The target is TsaE, a tRNA threonylcarbamoyladenosine biosynthesis protein from Bacteroidota: MNITVNNLQELDTAARQILSNFPNDRIFLLYGDMGAGKTTLVNSFCRVLEVPDSTSSPTFSIVNEYSSPHGPIYHFDFYRLKHEEEALDMGYEDYFYTDAYCFVEWPEKISNLLPEKSRRITLTVVSPSSRTILVK

The starting binder is an antibody Fv: VH: QVQLVQSGAEVKKPGASVKVSCKGSGYDFTFFVLHWVRQAPGQRLEWIGEIYPFFEKAKYNQKFKGRVTLTVDISASTAYMELSSLRSEDTAVYYCARALQQYYGVFAIWGQGTLVTVSS VL: DVVMTQSPLSLPVTPGEPASISCRSSQSLRYRRRHYRLNWYLQKPGQSPQLLIYGASKRASGVPDRFSGSGSGTDFTLKISRVEAEDVGVYYCMQGLETPKTFGQGTKVEIK

A model of the two together, with the target as the first chain:
């Protein structure tokens, strides 16, 4: 699946398309450079899943939990991990166990711990206002 | 009380189609994955597919690809399974089953079953 | 497709005695380090299946504690500590990890 988006509204449309085309997937791994729009895409996923409006993700938390009519939704940001063992210490596997929606930024920080059953999303900057979203 | 109530038994000729309904009550139909499973006489249970009503998107066992269609009517809290080009091997009891919300691959609630008989 | 193999296929029992049913999968059902996508269902005569055990070892709501599940990897077991008359029927294991979801052949438990 390959999607080009040129603005935030198109990003919300892309998020809905991704979730609806993979309705039994729950773990989404987001790859891309700093500033590619990963956190913005997570916000789009949360809007599609009817998460109530919320503030920005806390900068000091590895995982955030949001309420939705689909059950809890977890947003991981592993950017600040030094070692992947830190993810084991926080018990990241227990979040994946329940089949809750999980959106994972910087999954390469835990490459050896990644689940086999996950959907991979890569954001690539095409221009200042344009992104390509590749879903594998 | 959470319930799934299915449509009544059907007798069909080979080559026909059948549409089985499954009405959910006692829960919010929109947010639970619904599965379809069949059991031919003396055979094991066989998974046909699943649908998530919120997205109205289905996934199918490849064995049935092209012959089965799963749909929902959210306003009626009802799911439908349509099986076309029926064969005598399709004679079975057809079940709908609701997922346990945080364990969508776990069939927590089952409909009563719908017998579909395909005879020449 | 993941193949699920049960044994025995027929299990005659005397009420009050224990029963044990084995289920083997053609591949690991490990979802995470300690979690397994293996479920057990009971289909009583003339009824729809009902969930007994999920996650290999977790009892569903309302299931008596005489039922227990165990196992890991590819080998799983359902135990009934003391069989009662209402426990007769066909027991199925099911894997919920891979698409398509797949069931074992069934184990018919009956009073002898």
């Amino acid at each position: 699946m390959n999607i080009t988006v040129n603005n935030l509204q198109e990003l919300d449309t892309a998020a809905r398309q991704i979730l609806s085309n993979f309705p039994n997937d729950r773990i989404f791994l987001l790859y891309g450079d700093m500033g590619a729009g990963k956190t913005t895409l997570v916000n789009s996923f949360c809007r599609v899943l009817e998460v109530p409006d919320s503030t920005s993700s806390p900068t000091f938390s590895i995982v955030n939990e949001y309420s939705s009519p689909h059950g809890p939704i977890y947003h991981f940001d592993f950017y600040r991990l030094k070692h992947e063992e830190e993810a084991l210490d926080m018990g990241y596997e227990d979040y994946f166990y329940t089949d809750a929606y999980c959106f994972v930024e910087w999954p390469e920080k835990i490459s050896n711990l990644l689940p086999e059953k996950s959907r991979r999303i890569t954001l690539t900057v095409v221009s200042p206002s344009s992104r390509t979203i590749l879903v594998k | 009380q959470v319930q799934l109530v299915q449509s009544g038994a059907e007798v069909k000729k080979p080559g026909a189609s059948v549409k089985v309904s499954c009405k959910g009550s006692g829960y919010d139909f929109t947010f639970f994955v619904l599965h379809w499973v069949r059991q031919a006489p003396g055979q094991r249970l066989e998974w046909i597919g699943e649908i998530y009503p919120f997205f109205e998107k289905a996934k199918y066992n490849q064995k049935f690809k092209g012959r089965v269609t799963l749909t929902v009517d959210i306003s009626a809290s009802t799911a439908y399974m349509e099986l076309s080009s029926l064969r005598s091997e399709d004679t079975a009891v057809y079940y709908c089953a609701r997922a346990l919300q945080q364990y969508y691959g776990v069939f927590a609630i089952w409909g009563q079953g719908t017998l579909v008989t395909v005879s020449s | 497709d993941v193949v699920m193999t049960q044994s025995p296929l027929s299990l005659p029992v005397t009420p009050g005695e224990p029963a044990s049913i084995s289920c083997r999968s053609s591949q690991s059902l490990r979802y995470r380090r300690r979690h397994y996508r293996l479920n057990w269902y009971l289909q009583k005569p003339g009824q729809s299946p009902q969930l007994l055990i999920y996650g290999a070892s977790k009892r569903a709501s309302g299931v008596p504690d005489r039922f227990s599940g165990s196992g890991s990897g590819t080998d799983f077991t359902l135990k009934i500590s003391r069989v009662e008359a209402e426990d007769v029927g066909v027991y199925y294991c099911m894997q919920g990890l891979e698409t398509p979801k797949t069931f074992g052949q069934g184990t018919k438990v009956e009073i002898k």

The site spans three main stretches of the target: L19 to R26, the loop around P69 and H70, and an acidic run from E93 to D99. Residues are numbered sequentially along each chain, without an antibody numbering scheme. All structures and binding effects here are model predictions, so experiments might show something different. Each step is compared with the baseline, the best design so far.

Step 1. Heavy-chain F31 rests against target P69 and H70. Would F31G be expected to mature affinity?

Prediction: No, it erodes affinity sharply. The variant has no reliable pose, so lost ring packing is only a possible cause.

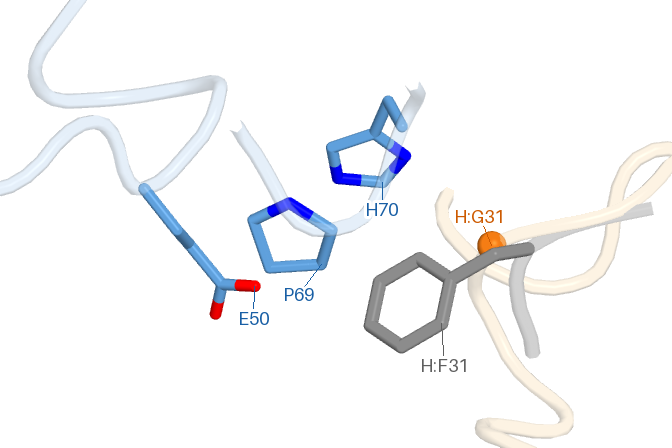
Heavy-chain F31G near target E50, P69 and H70, with the old side chain gray, the new residue orange and the target blue. Here and below, any dashes link polar atoms that lie close in one sampled model; the discussion ignores those that don't recur across predictions.

Step 2. Heavy-chain Y103 lies against target Y97 and T98. Is Y103R modelled as a stronger binder than the baseline, or a weaker one?

Prediction: A much weaker one. Its placement is uncertain, but a flexible, charged side chain may be a poor stand-in for an aromatic ring.

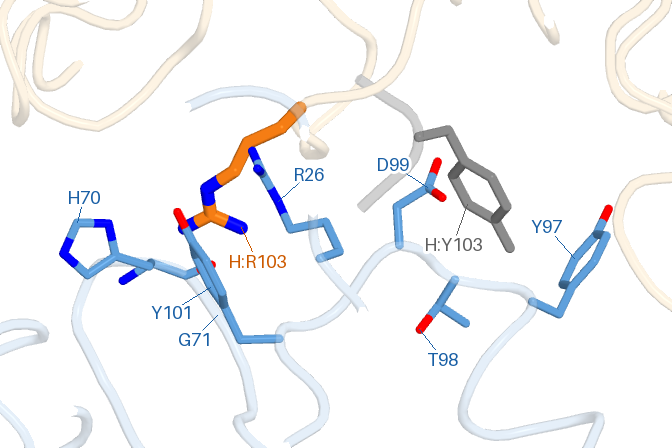
Heavy-chain Y103R overlaid on the baseline pose, near target Y97, T98 and D99.

Step 3. Heavy-chain Q102 touches target P72 and T98. Does Q102N affect binding?

Prediction: It seems to, and binding weakens greatly. No dependable pose emerges, though the shorter amide may fail to reach these residues.

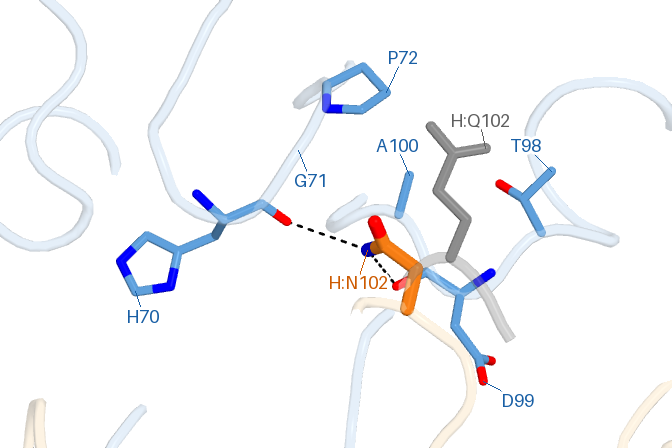
Heavy-chain Q102N near target P72, T98 and A100.

Step 4. Heavy-chain Y104 hydrogen-bonds to the target's N24 backbone and sits against N24, R26 and D99. Is Y104W beneficial, detrimental or neutral?

Prediction: Strongly detrimental. The new contacts are unresolved, but tryptophan may be too bulky for this space.

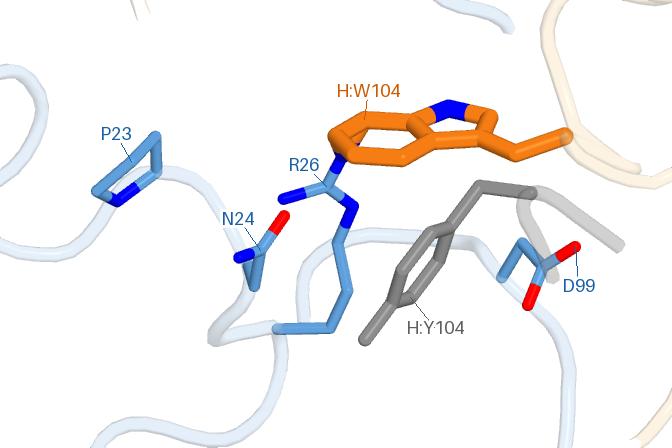
Heavy-chain Y104W near target N24, R26 and D99.

Step 5. Heavy-chain F31 meets target P69 and H70, while heavy-chain Q102 meets P72 and T98. Is F31G with Q102G expected to give the target a stronger partner?

Prediction: No, a far weaker one. Both side chains vanish, and with no trustworthy pose their shares of the loss are unclear.

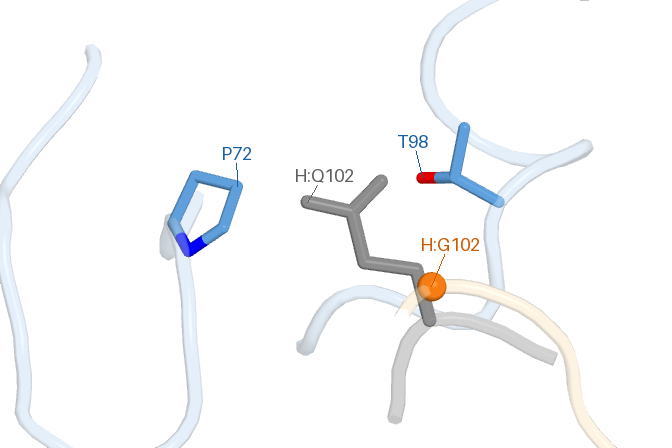
Heavy-chain Q102G overlaid on the baseline pose, near target P72 and T98.

Step 6. Heavy-chain Q101 hydrogen-bonds to the backbone of target P69. What does Q101N do to complex formation?

Prediction: Complex formation is disfavored. The geometry is uncertain, but asparagine may be too short to keep that bond.

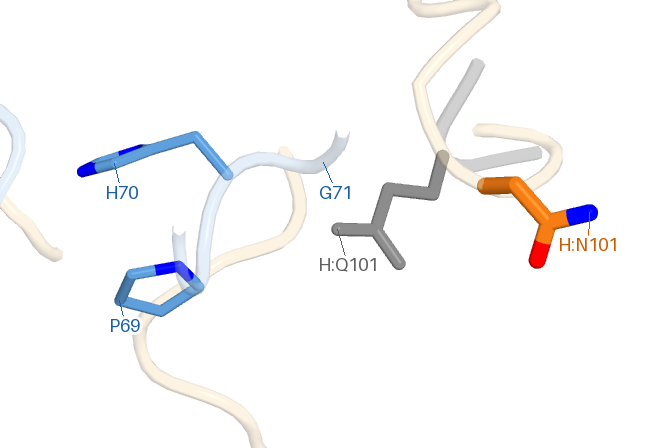
Heavy-chain Q101N near target P69, H70 and G71.

Step 7. Heavy-chain F31S replaces the ring on target P69 and H70, and heavy-chain Q102G removes the side chain on P72 and T98. Would the pair be expected to mature affinity?

Prediction: No, affinity falls steeply. No clear pose emerges, and a small polar serine appears no more able than glycine to rescue the combination.

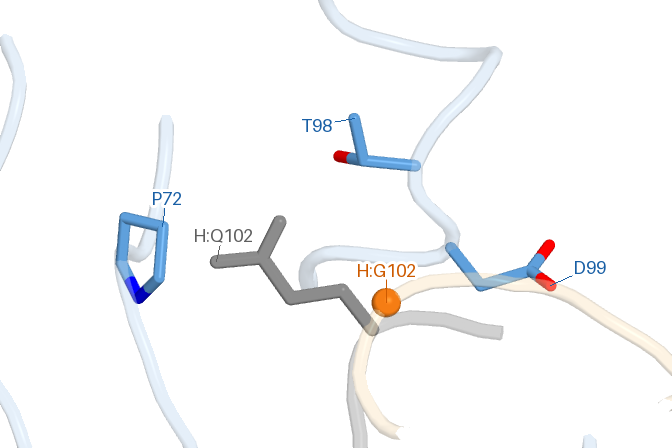
Heavy-chain Q102G overlaid on the baseline pose, near target P72, T98 and D99.

Step 8. Light-chain E98 forms a salt bridge with target K117. Is E98Y computed to be a stronger binder or a weaker one?

Prediction: A much weaker one. The variant cannot be placed reliably, though losing the charge that pairs with lysine is a plausible cause. The starting design remains the baseline.

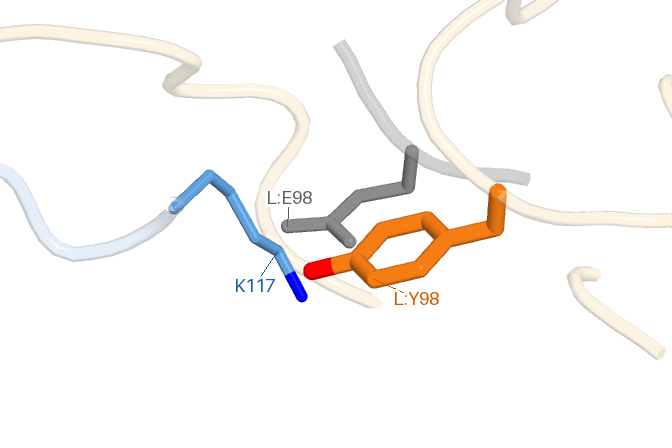
Light-chain E98Y near target K117.

Step 9. Light-chain R32 leans on target I27, F96 and P115. Does R32G affect binding?

Prediction: It seems to, and binding improves. Glycine only grazes target E93 and Y97, and heavy-chain Y103 loses its contact with Y97. A charged arginine may have been costly among nonpolar neighbors, or glycine may let the loop relax. R32G joins the baseline.

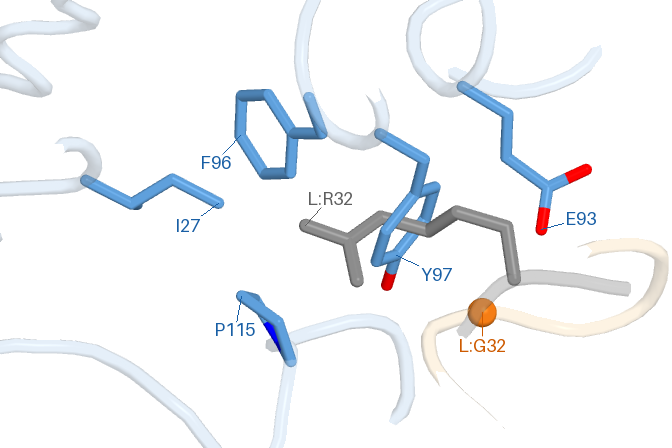
Light-chain R32G near target I27, E93, F96, Y97 and P115.

Step 10. Heavy-chain F31 still covers target P69 and H70. Which label fits F31L: beneficial, detrimental or neutral?

Prediction: Strongly detrimental. Leucine touches the same residues, but heavy-chain Y52 stops packing against H70. The branched side chain may disturb how its neighbors fit around the histidine.

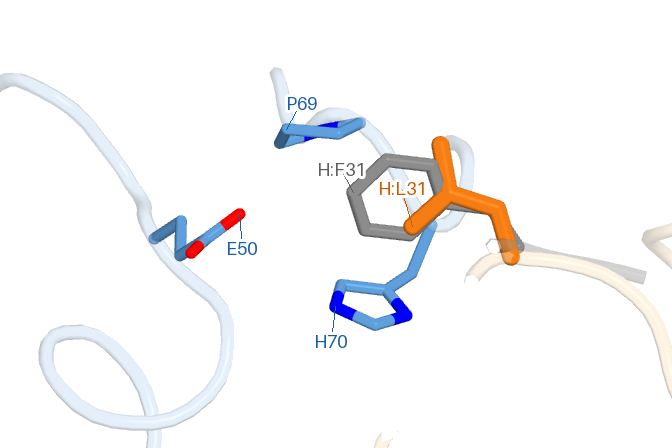
Heavy-chain F31L near target E50, P69 and H70.

Step 11. Heavy-chain K57 contacts target S20. Is K57D expected to give the target a stronger partner?

Prediction: No, a weaker one. Aspartate touches target P23 instead, and heavy-chain E50 loses its hydrogen bond to target N24. Reversing the charge may unsettle this polar cluster.

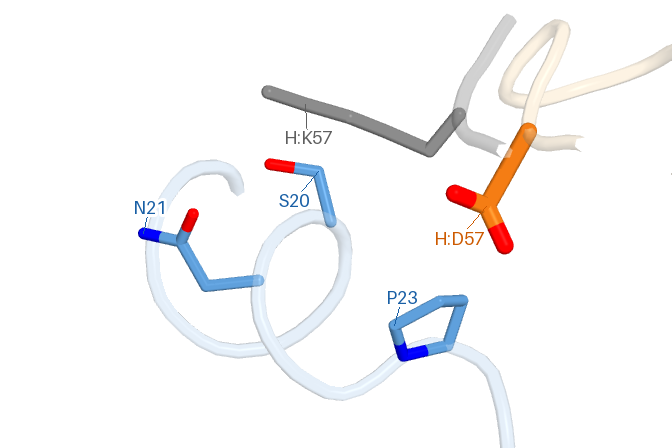
Heavy-chain K57D near target S20, N21 and P23.

Step 12. Heavy-chain D28 has no steady target contact, while heavy-chain F31 lies on P69 and H70. What do D28T and F31G together do to complex formation?

Prediction: Complex formation is favored. T28 brushes target P69, and G31 lightly touches P69 and H70. Heavy-chain F54 gains packing against target R16 and V48, and heavy-chain Q101 against G71, suggesting that nearby loops settle closer.

F31G alone fares badly in step 1, so context matters. The difference could come from D28T, light-chain R32G or both. D28T and F31G are carried forward together.

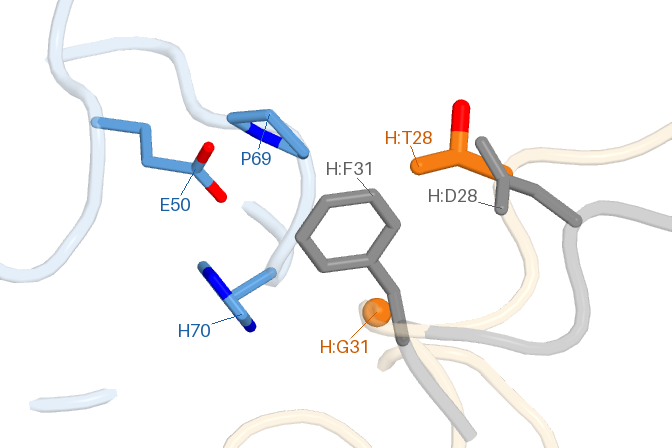
Heavy-chain D28T and F31G near target E50, P69 and H70.

Step 13. Heavy-chain Y52 touches target P23 and H70 and hydrogen-bonds to the histidine. Would Y52G be expected to mature affinity?

Prediction: No, it erodes affinity severely. Glycine makes no lasting contact, heavy-chain E50 loses its bond to target N24, and heavy-chain F54 leaves R16 and V48. The tyrosine probably braces its neighbors as well as holding H70.

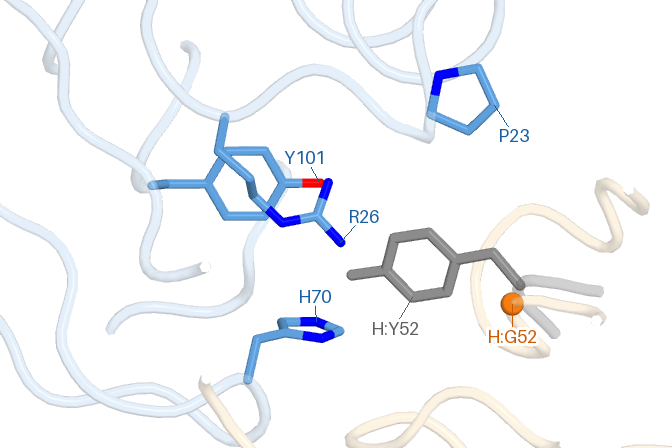
Heavy-chain Y52G near target P23, R26 and H70.

Step 14. Heavy-chain V33 only just reaches target R26. Is V33F modelled as a stronger binder or a weaker one?

Prediction: A stronger binder. The ring settles against target P23 and N24, and the backbone of heavy-chain Y103 gains a hydrogen bond to target D99. Phenylalanine likely fills space that valine leaves open. V33F enters the baseline.

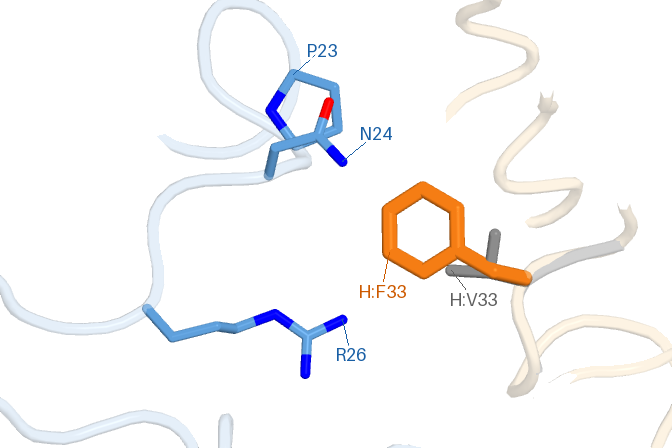
Heavy-chain V33F near target P23, N24 and R26.

Step 15. Heavy-chain Y103 now rests on target T98, and its backbone hydrogen-bonds to T98 and D99. Does Y103W affect binding?

Prediction: It doesn't appear to. Tryptophan still lies against T98, although those hydrogen bonds drop away, as does heavy-chain F54's contact with target V48. Given the arginine result in step 2, an aromatic face may be what counts. The baseline keeps tyrosine.

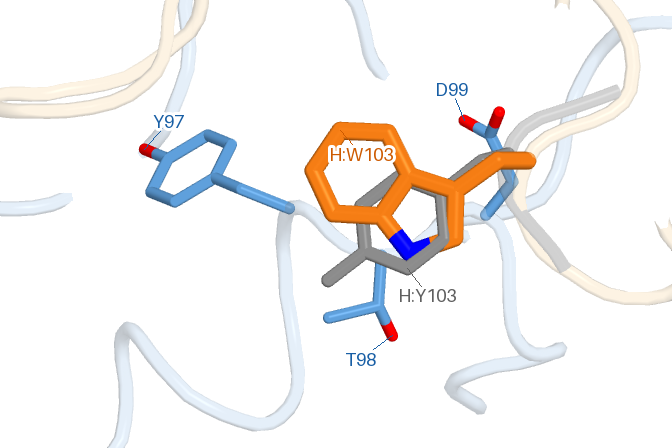
Heavy-chain Y103W near target Y97, T98 and D99.

Step 16. Heavy-chain Y104 engages target N24, R26 and D99, and light-chain Y31 lies against target Y97. Is heavy-chain Y104L with light-chain Y31L beneficial, detrimental or neutral?

Prediction: Neutral. L104 gives up N24 but keeps R26 and D99, including its backbone bond to D99, while L31 still meets Y97. Elsewhere, heavy-chain F54 loses target V48 and heavy-chain Y103 loses its bond to D99. Leucine may supply enough packing at both positions, though the contacts don't explain why the losses cost so little. Neither substitution is kept.

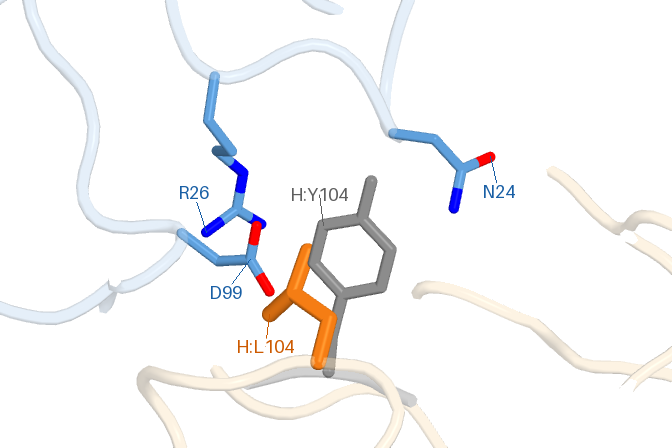
Heavy-chain Y104L near target N24, R26 and D99.

Step 17. Heavy-chain Y52 packs against and hydrogen-bonds to target H70. Heavy-chain Q102 touches target P72, T98 and A100 and hydrogen-bonds to T98. Is Y52H with Q102G expected to give the target a stronger partner?

Prediction: No, a far weaker one. H52 touches target P23 instead of H70, and G102 makes a backbone bond with D99. Heavy-chain Q101 loses its hold on target P69 and H70, and heavy-chain Y103 loses its backbone bond with T98. The grip on both target loops seems to loosen, but neither substitution can be blamed alone.

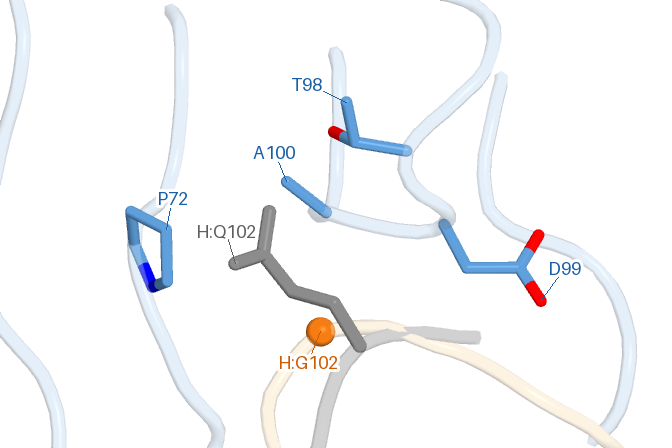
Heavy-chain Q102G near target P72, T98, D99 and A100.

The best design overall comes from step 14 and is predicted to bind far better than the start. It carries light-chain R32G and heavy-chain D28T, F31G and V33F: VH: QVQLVQSGAEVKKPGASVKVSCKGSGYTFTGFFLHWVRQAPGQRLEWIGEIYPFFEKAKYNQKFKGRVTLTVDISASTAYMELSSLRSEDTAVYYCARALQQYYGVFAIWGQGTLVTVSS VL: DVVMTQSPLSLPVTPGEPASISCRSSQSLRYGRRHYRLNWYLQKPGQSPQLLIYGASKRASGVPDRFSGSGSGTDFTLKISRVEAEDVGVYYCMQGLETPKTFGQGTKVEIK

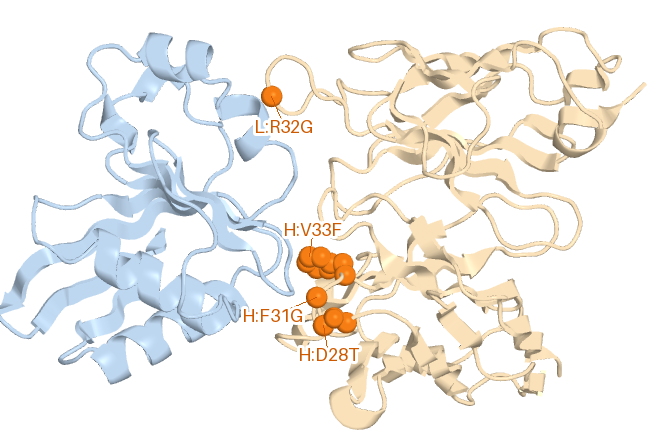
The final complex, with the target pale blue, the binder pale orange and the side chains that differ from the start as orange spheres.

So what does this target want? The predictions favor heavy-chain aromatics across one side of the site: F33 on target P23 and N24, Y52 on H70, F54 on R16, V48 and H70, and F55 on L19 and S20. They also favor the reach of glutamine at heavy-chain 101 and 102, for hydrogen bonds to target P69 and T98. Heavy-chain 103 accepts tyrosine or tryptophan, and 104 accepts tyrosine or, at least alongside light-chain Y31L, leucine.

On the acidic side, light-chain R33, R34 and R37 form modelled salt bridges with target E93, D94 and D99, while light-chain 32 does better as glycine than as arginine. Glycine at heavy-chain 31 is favored only in company with heavy-chain D28T and light-chain R32G.

In the heavy chain, the predictions argue against shortening either glutamine, stripping Y52, or placing leucine at 31, aspartate at 57, arginine at 103 or tryptophan at 104. Light-chain E98Y is also disfavored in the starting design, although the salt bridge from E98 to target K117 is absent from the final modelled interface.